Q: The target is a GNAT-family acetyltransferase from Bacillota. Its sequence is: MIDITRLSSHYITRFLDESDVDKILEVCQQNTLFYEYTEARPTSEQIQDDMKLTPLGIDLSAKHFFGFFADQDLVAVMDLIDGYPKPEIAYIGFFMVNQAYQGKQIGTTIIDEVVAYLRTIGKTVVRLAIDKGNPQSTHFWKKNGFEIISEADVNGWTKLVAERLLASR

The binder is a nanobody, starting as: QVQLVESGGGLVQPGGSLRLSCAASGSNFSDYTVGWYRQAPGEQRESVASMTPAGITKYADSVKGRFTISRDNAKNTVALQMNSLKPEDTAVYYCHAVWWAGLRGYDYWGQGTQVTVSS

This is the structural model for those sequences.
Amino acid sequence: MIDITRLSSHYITRFLDESDVDKILEVCQQNTLFYEYTEARPTSEQIQDDMKLTPLGIDLSAKHFFGFFADQDLVAVMDLIDGYPKPEIAYIGFFMVNQAYQGKQIGTTIIDEVVAYLRTIGKTVVRLAIDKGNPQSTHFWKKNGFEIISEADVNGWTKLVAERLLASR
Amino acid sequence: QVQLVESGGGLVQPGGSLRLSCAASGSNFSDYTVGWYRQAPGEQRESVASMTPAGITKYADSVKGRFTISRDNAKNTVALQMNSLKPEDTAVYYCHAVWWAGLRGYDYWGQGTQVTVSS
């Protein structure tokens, strides 16, 4: 069971809901580079759907759609699914750092602490998808220890599956 | 792009067996939830069987104990072994696959294959 309050020592974490849609939209709309490489669009309707959608066969209780906060500022948004595609894997469905906080190692710090916590609860792999051709996200995830293990073409877009192995101690 | 092609449908007597096969191309299916749906005339399409990437299976109550879903990730194939067939199993059977990436699922459907169970 993922406890999102254990995911950061630097930021307050809390679940995001419909009242947060405008804040999330603002963070998403400022990151125009991300949207050049994906079919997704930053709309209120899509954000509302994103909060509730899960892989087929995965219960909504395994989905954690939450924010990292500094006071009232939304620093980053994360979607984290417990046990997809297999029980030992944590899946990052979405991760975006507010533009005002980019370039200060904040994303790396968040990922390092998230990964450290996930290891303590028995996860052995973190998996995600990268939109092929996006140089910023590709660089970021590779720098943070993720390796591309496969790719798939969907609706004219190419997604790269990437994983980080969590060593047992 | 992902394409799904079914085979193995046909006419069979009640109590008989058929094996449906679905060949997938355009992607590696190991991370997909795969399954079979069916639609009889005048009815809504219904799930028959599914299998998650972790190998967890789910069956409609009407087919439990008679149908078995299986997959071969090396060959990118999905199969449905249908035993003890009944007239109410008559339908068009569709191969279905869902791949999840990021925040979205991507559905793929085959063209369907007719299964007819009659005396």

Where is the site?

A: It spans target strands carrying Tyr91, Arg127 and Val154, helical residues Gln46 and Asp50, and loops around Pro55 and Pro85. Numbering is sequential along each chain, not an antibody scheme. All structures and outcomes here are computed predictions, with no binding measured. Each step edits the template, the best binder so far, and only improvements carry forward.

Q: First come Trp99Phe, Ala101Gly and Leu103Thr in CDR3. Trp99 rests on target Ala152, Val154, Lys159 and Val161; Ala101 grazes target Tyr91, Ala129 and Lys159; Leu103 meets target Asp50, Asp79, Gly93 and Phe94. True or false: predicted binding gets weaker.

A: False; it is predicted to improve, making this the template. Phe99 keeps the same partners, Gly101 leaves target Lys159, and Thr103 hydrogen-bonds to target Asp50. Binder Ser27 and Asp31 also gain hydrogen bonds. A hydroxyl plausibly suits that acidic neighbour, but no single edit can be credited.

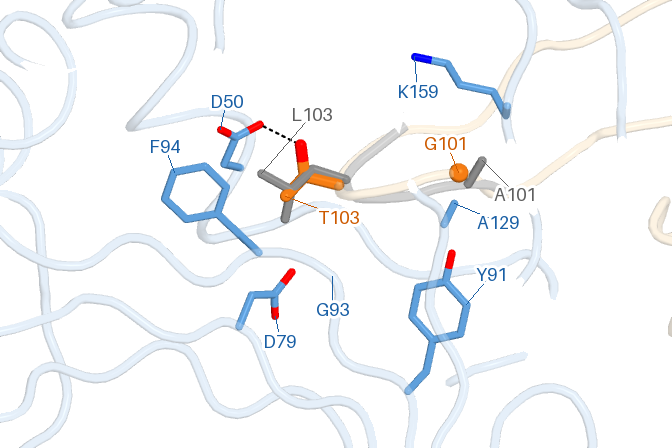
Leu103Thr and Ala101Gly near target Asp50, Tyr91 and Phe94, with old side chains gray, new ones orange and target residues blue. Throughout, dashed lines are the polar contacts of just the one model drawn; only those that persist from model to model count as bonds in the text.

Q: Next are Thr33Leu, Tyr106Leu and Tyr108Arg. CDR1's Thr33 brushes target Leu56 and Tyr84. In CDR3, Tyr106 lies against target Val154 and Lys159, and Tyr108 hydrogen-bonds to target Asn155. Is a stickier binder likely?

A: No, it is predicted to be far less sticky. No reliable pose emerges, so the new contacts are unknown. Removing both tyrosines may cost too much support around target Val154 and Asn155.

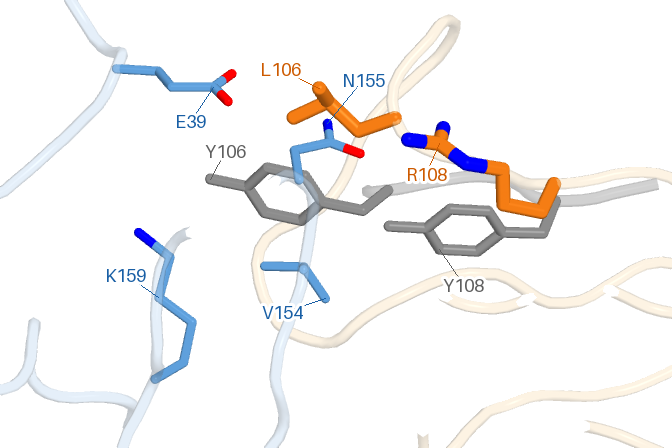
Tyr106Leu and Tyr108Arg, laid onto the template's pose near target Val154 and Asn155.

Q: Take Pro53Gln, Ile56Val and Gly102Phe. CDR2's Pro53 and Ile56 touch target Pro85 and Lys86 respectively, and Gly102's backbone hydrogen-bonds to target Tyr91. Does this variant outperform the template?

A: No, its modelled binding is much worse. Gln53 adds a hydrogen bond to target Tyr84, and Val56 keeps its contact. Phe102 reaches target Phe34 and Phe94 but loses the backbone bond, which may matter more than the added packing.

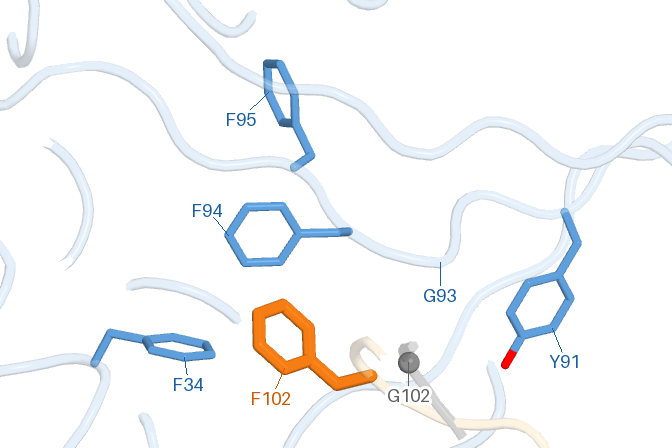
Gly102Phe near target Phe34, Tyr91 and Phe94.

Q: Do Asn28Gly and Thr103Leu make the binder stickier? CDR1's Asn28 skims target Glu151 and Ala152, while Thr103 bonds to target Asp50 and touches Phe94.

A: No, less sticky in the prediction. Gly28 still skims the same pair, Leu103 keeps only target Phe94, and binder Asp31 loses its salt bridge to target Arg127. Those polar losses probably outweigh contacts gained elsewhere.

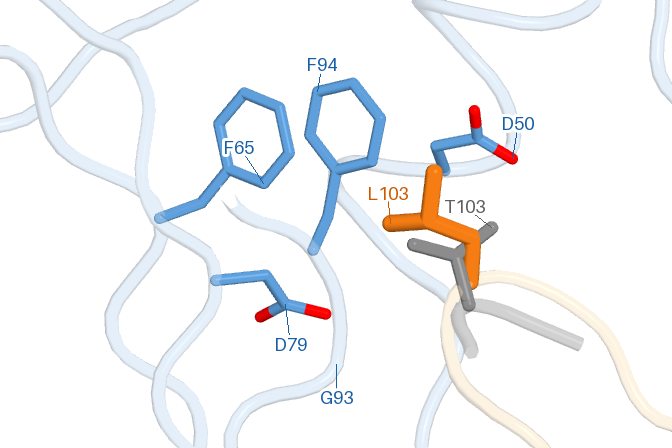
Thr103Leu near target Asp50 and Phe94.

Q: Asp107His alters a CDR3 residue with no lasting target contact. True or false: the variant binds less well than the template.

A: False; it is predicted to bind better and becomes the template. His107 makes no lasting contact either, though binder Thr103 now packs against target Gly93. Removing a negative charge might influence the loop indirectly, but the contacts leave the gain largely unexplained.

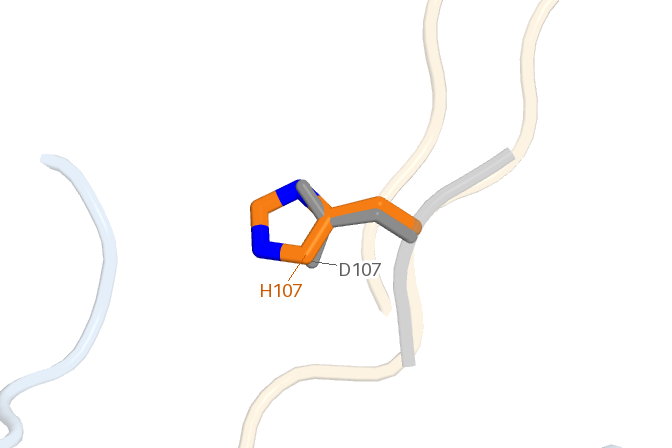
Asp107His, with no target residue close enough to draw.

Q: Consider Gly26Tyr and Thr103Ala. CDR1's Gly26 grazes target Asp153; Thr103 bonds to target Asp50 and nestles against Asp79, Gly93 and Phe94. Are these likely to add stickiness?

A: No, the binder is expected to be less sticky. Tyr26 finds no steady partner. Ala103 makes a backbone hydrogen bond with target Gly93 but lacks the hydroxyl for Asp50. That again suggests threonine is useful, although neither edit is isolated.

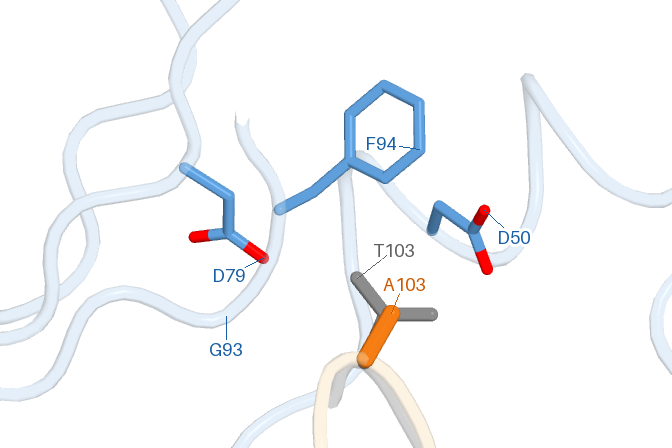
Thr103Ala near target Asp50 and Gly93.

Q: What about Ala54Asp with Arg104Asn? CDR2's Ala54 touches target Pro85 and Lys86. CDR3's Arg104 bonds to target Gln46's backbone and forms salt bridges with target Asp49 and Asp50. Does the pair outperform the template?

A: No, predicted binding falls far short. Asn104 only brushes target Gln46. Asp54 pairs with target Arg127 while binder Asp31 loses that bridge, and binder Gly102 loses its bond to target Tyr91. The new charge pair seems merely to displace an existing one.

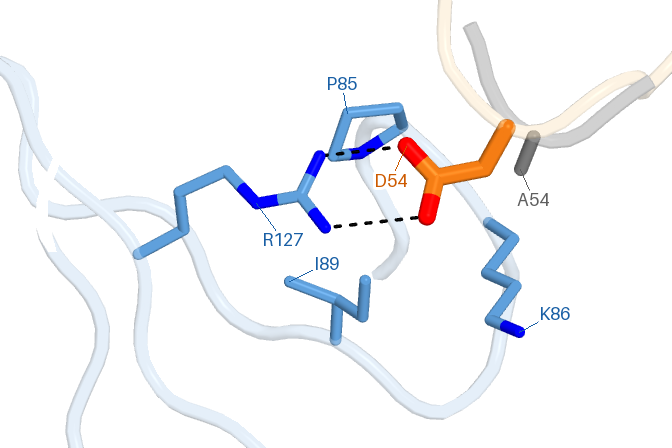
Ala54Asp near target Pro85, Lys86 and Arg127.

Q: Phe99Ser replaces the ring lying against target Ala152, Val154, Lys159 and Val161. Does it make the binder stickier?

A: No, it is computed to be far less sticky, with no dependable placement on the target. Serine is probably too small and polar to cover this mostly nonpolar patch.

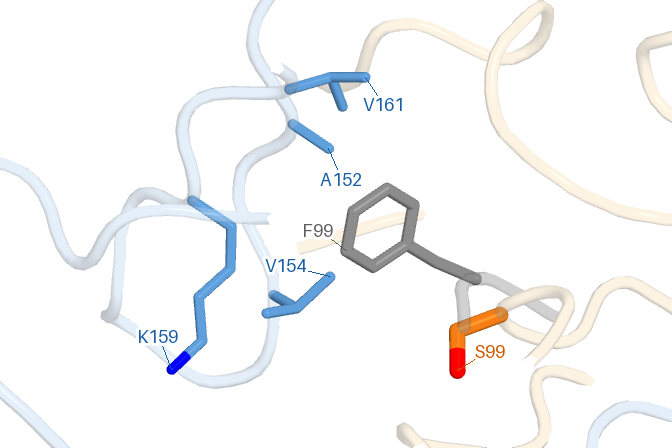
Phe99Ser, laid onto the template's pose near target Val154 and Val161.

Q: Now Asn28Leu and Thr52Asn. Asn28 lightly touches target Glu151, and CDR2's Thr52 hydrogen-bonds to target Pro85's backbone. True or false: binding falls below the template's.

A: False; predicted binding improves, and both edits join the template. Leu28 has no stable target contact, while Asn52 retains the backbone bond. Its amide might offer better geometry, but the contacts show neither why the pair helps nor which edit matters.

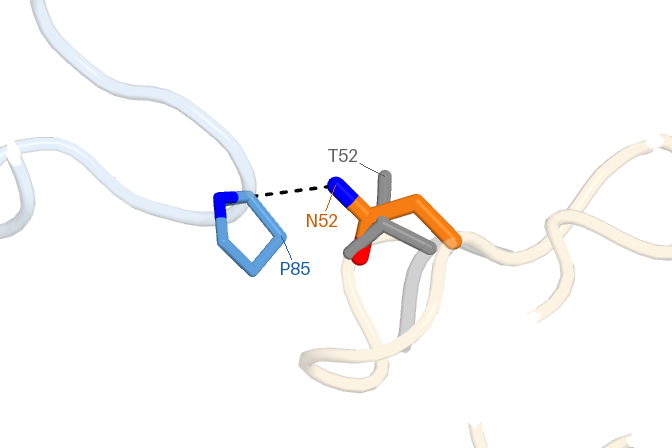
Thr52Asn beside target Pro85.

Q: Next are Asp31Thr, Pro53Gly and Arg104Leu. CDR1's Asp31 engages target Arg127 by salt bridge, Ser150 by hydrogen bond and Val161 by packing. Pro53 rests on target Pro85, and Arg104 bonds to target Gln46. Is greater stickiness likely?

A: No, far less is expected, and the binder's position becomes uncertain. Losing two charged side chains and a rigid proline could undermine all three loops together.

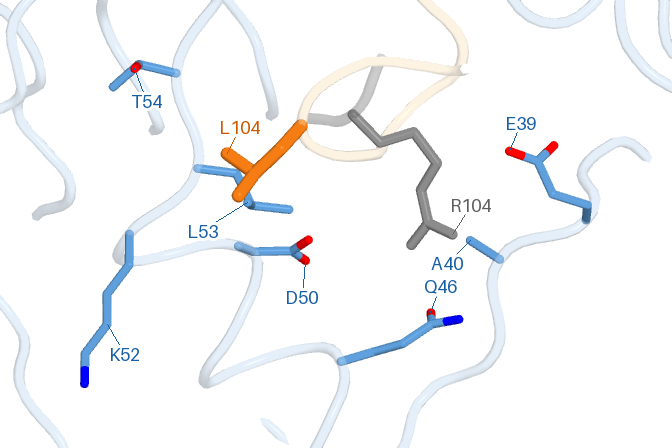
Arg104Leu, laid onto the template's pose near target Gln46 and Asp50.

Q: Gly101Glu changes a residue that just reaches target Tyr91 and Ala129. Does it outperform the template?

A: No, it underperforms badly in the prediction, yielding no trustworthy pose. A long, charged side chain may not fit here, or the loop may depend on glycine's backbone freedom.

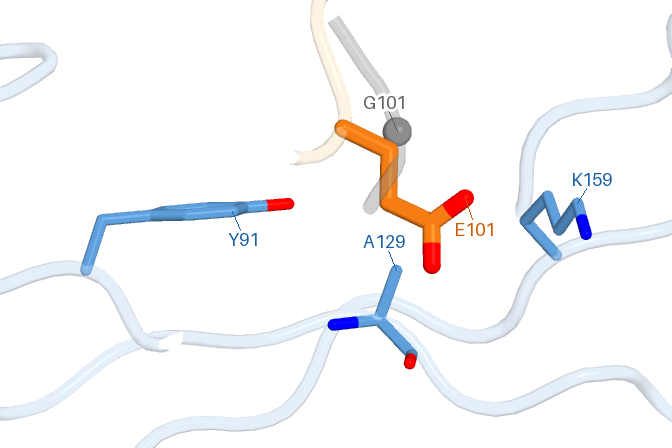
Gly101Glu near target Tyr91, Ala129 and Lys159.

Q: Pro53Gly, on its own, replaces the ring against target Pro85. Does that make the binder stickier?

A: No, much less sticky as modelled. Gly53 makes no steady contact and the binder shifts. Its Asp31 leaves target Ser150 and Val161, and its Asn52 loses the bond to target Pro85. Proline probably holds CDR2 in shape as well as providing contact.

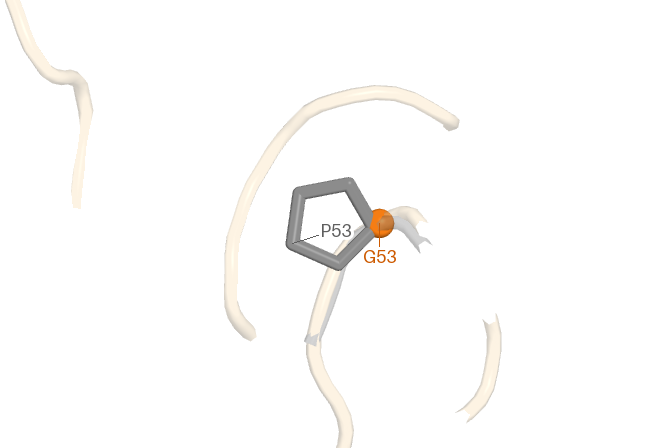
Pro53Gly, with the old binder laid onto the new pose and no target residue close enough to draw.

Q: Take Ser27Asp, Asn52Ser and Trp100Met. CDR1's Ser27 skims target Ala152 and Asp153, and Asn52 bonds to target Pro85. CDR3's Trp100 spans target Leu53, Thr54, Pro55, Tyr84 and Tyr91, with a backbone bond to the last. True or false: binding weakens.

A: True, predicted binding weakens greatly, and no convincing pose remains. Flexible methionine may be unable to replace tryptophan's broad ring, though the other edits could contribute.

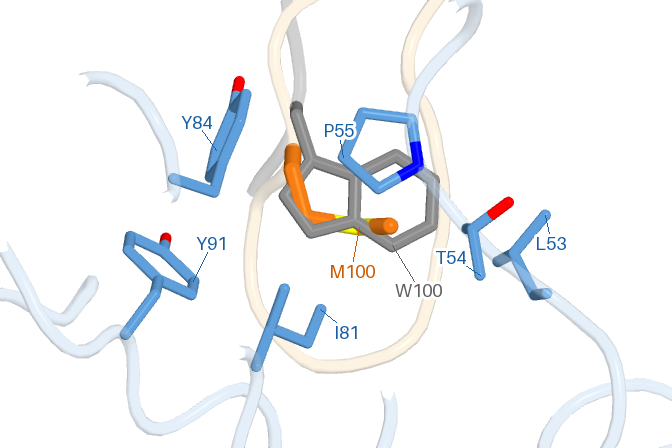
Trp100Met near target Pro55, Tyr84 and Tyr91.

Q: Phe99Tyr adds a hydroxyl to the ring touching target Ala152, Val154, Lys159 and Val161. Is that likely to be stickier?

A: No, the prediction is far less sticky, without a reliable pose. Size alone seems an unlikely cause, since the starting design accommodates tryptophan. The hydroxyl may be buried without a hydrogen-bond partner.

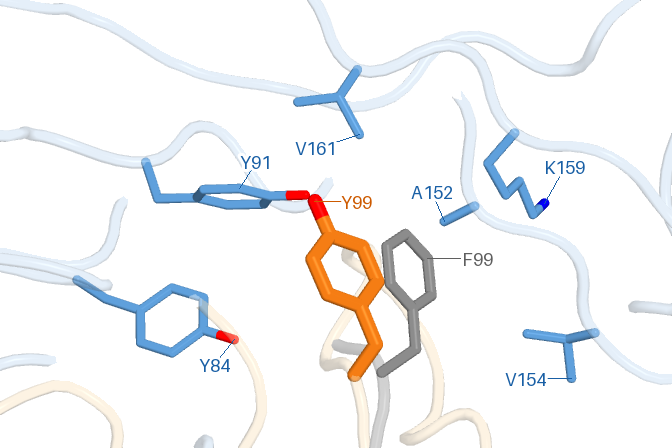
Phe99Tyr near target Val154, Lys159 and Val161.

Q: Tyr106Trp swaps a residue that hydrogen-bonds to target Glu39 and packs against it, Val154 and Lys159. Does this variant outperform the template?

A: No, it is predicted to underperform. Trp106 keeps all three packing partners but loses the hydrogen bond, suggesting that tyrosine's hydroxyl contributes here.

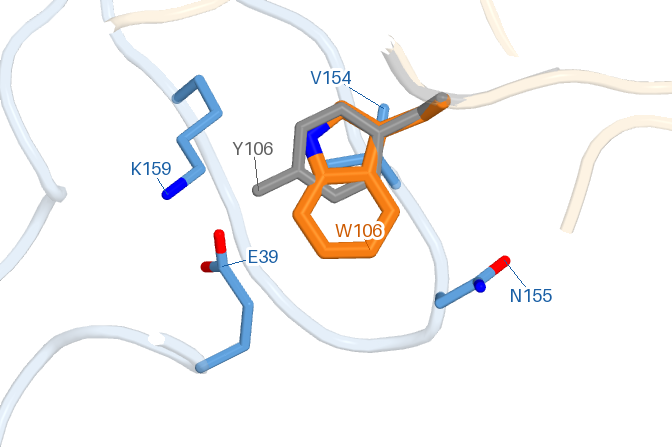
Tyr106Trp near target Glu39, Val154 and Lys159.

Q: Do Tyr32Trp and Ile56Trp add stickiness? CDR1's Tyr32 touches target Ala152, and binder Ile56 touches target Lys86.

A: No, they reduce predicted stickiness. Trp32 only grazes its partner, while Trp56 moves to target Leu56 and Gly57. The binder shifts, losing hydrogen bonds to target Ser150 and Pro85. The larger rings may push it out of alignment.

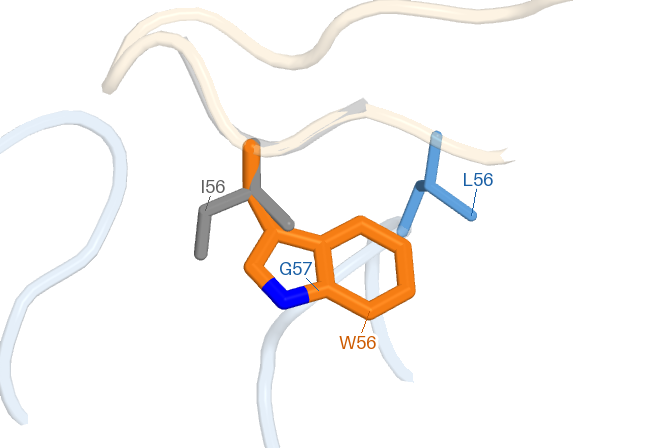
Ile56Trp near target Leu56 and Gly57, with the old binder laid onto the new pose.

Q: Arg104Pro replaces the residue hydrogen-bonded to target Gln46. True or false: the variant no longer binds as well as the template.

A: True; modelled binding is far weaker. Pro104 touches target Leu53, but binder Asp31, Gly102 and Thr103 lose their polar links to target Arg127, Tyr91 and Asp50 respectively. Proline's constrained backbone probably distorts CDR3.

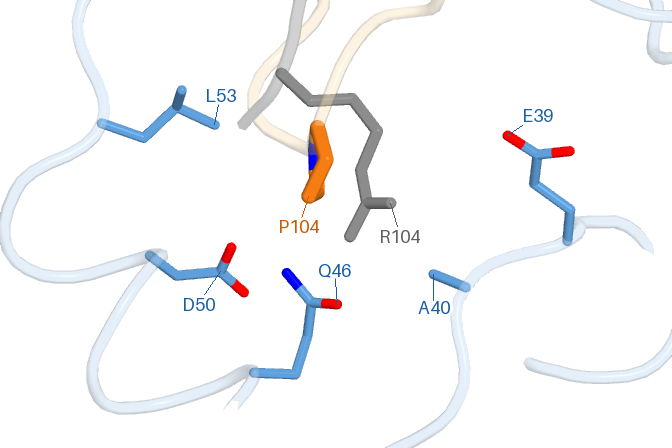
Arg104Pro near target Gln46, Asp50 and Leu53.

Q: Consider Asn52Arg, Phe99Tyr and Arg104Asn. Asn52 bonds to target Pro85, Phe99 covers the patch around target Val154, and Arg104 bonds to target Gln46. Is the combination likely to be stickier?

A: No, it is expected to be far less sticky, with no credible placement. Phe99Tyr alone has a similar effect and may be sufficient explanation; the other edits do not rescue it.

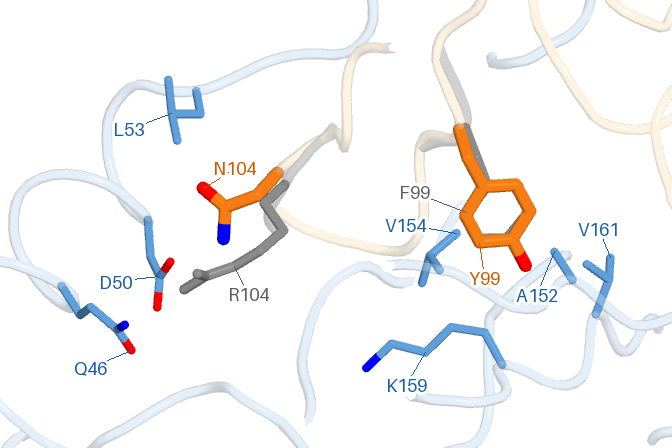
Arg104Asn and Phe99Tyr, laid onto the template's pose near target Gln46 and Val154.

Q: Which design is best overall?

A: The template carrying Asn28Leu, Thr52Asn, Trp99Phe, Ala101Gly, Leu103Thr and Asp107His. It is predicted to bind far better than the start, with a confidently modelled interface. Its sequence is: QVQLVESGGGLVQPGGSLRLSCAASGSLFSDYTVGWYRQAPGEQRESVASMNPAGITKYADSVKGRFTISRDNAKNTVALQMNSLKPEDTAVYYCHAVFWGGTRGYHYWGQGTQVTVSS

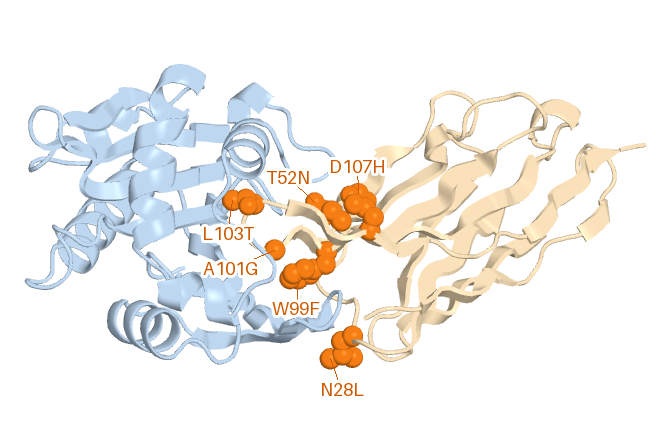
The whole final complex, with the target pale blue, the binder pale orange and side chains that differ from the start as orange spheres.

Q: What does this target want from a binder?

A: The predictions favor an aromatic CDR3 core: Phe99 on the patch around target Val154, and Trp100 against target Pro55, Tyr84 and Tyr91, followed by glycines at 101 and 102. Around it they favor hydrogen bonds from binder Thr103, Arg104, Tyr106 and Tyr108 to target Asp50, Gln46, Glu39 and Asn155 respectively. Histidine is preferred to aspartate at binder position 107, despite making no steady contact.

In the other loops, they favor acidic Asp31 facing target Arg127, and hydrogen-bonding Asn52 with rigid Pro53 at target Pro85.

Single edits argue most clearly against serine or tyrosine at binder position 99, glutamate at 101, proline at 104, tryptophan at 106 and glycine at 53. Combined edits suggest, less certainly, avoiding extra bulk at 32, 56 and 102, or losing the hydroxyl at 103.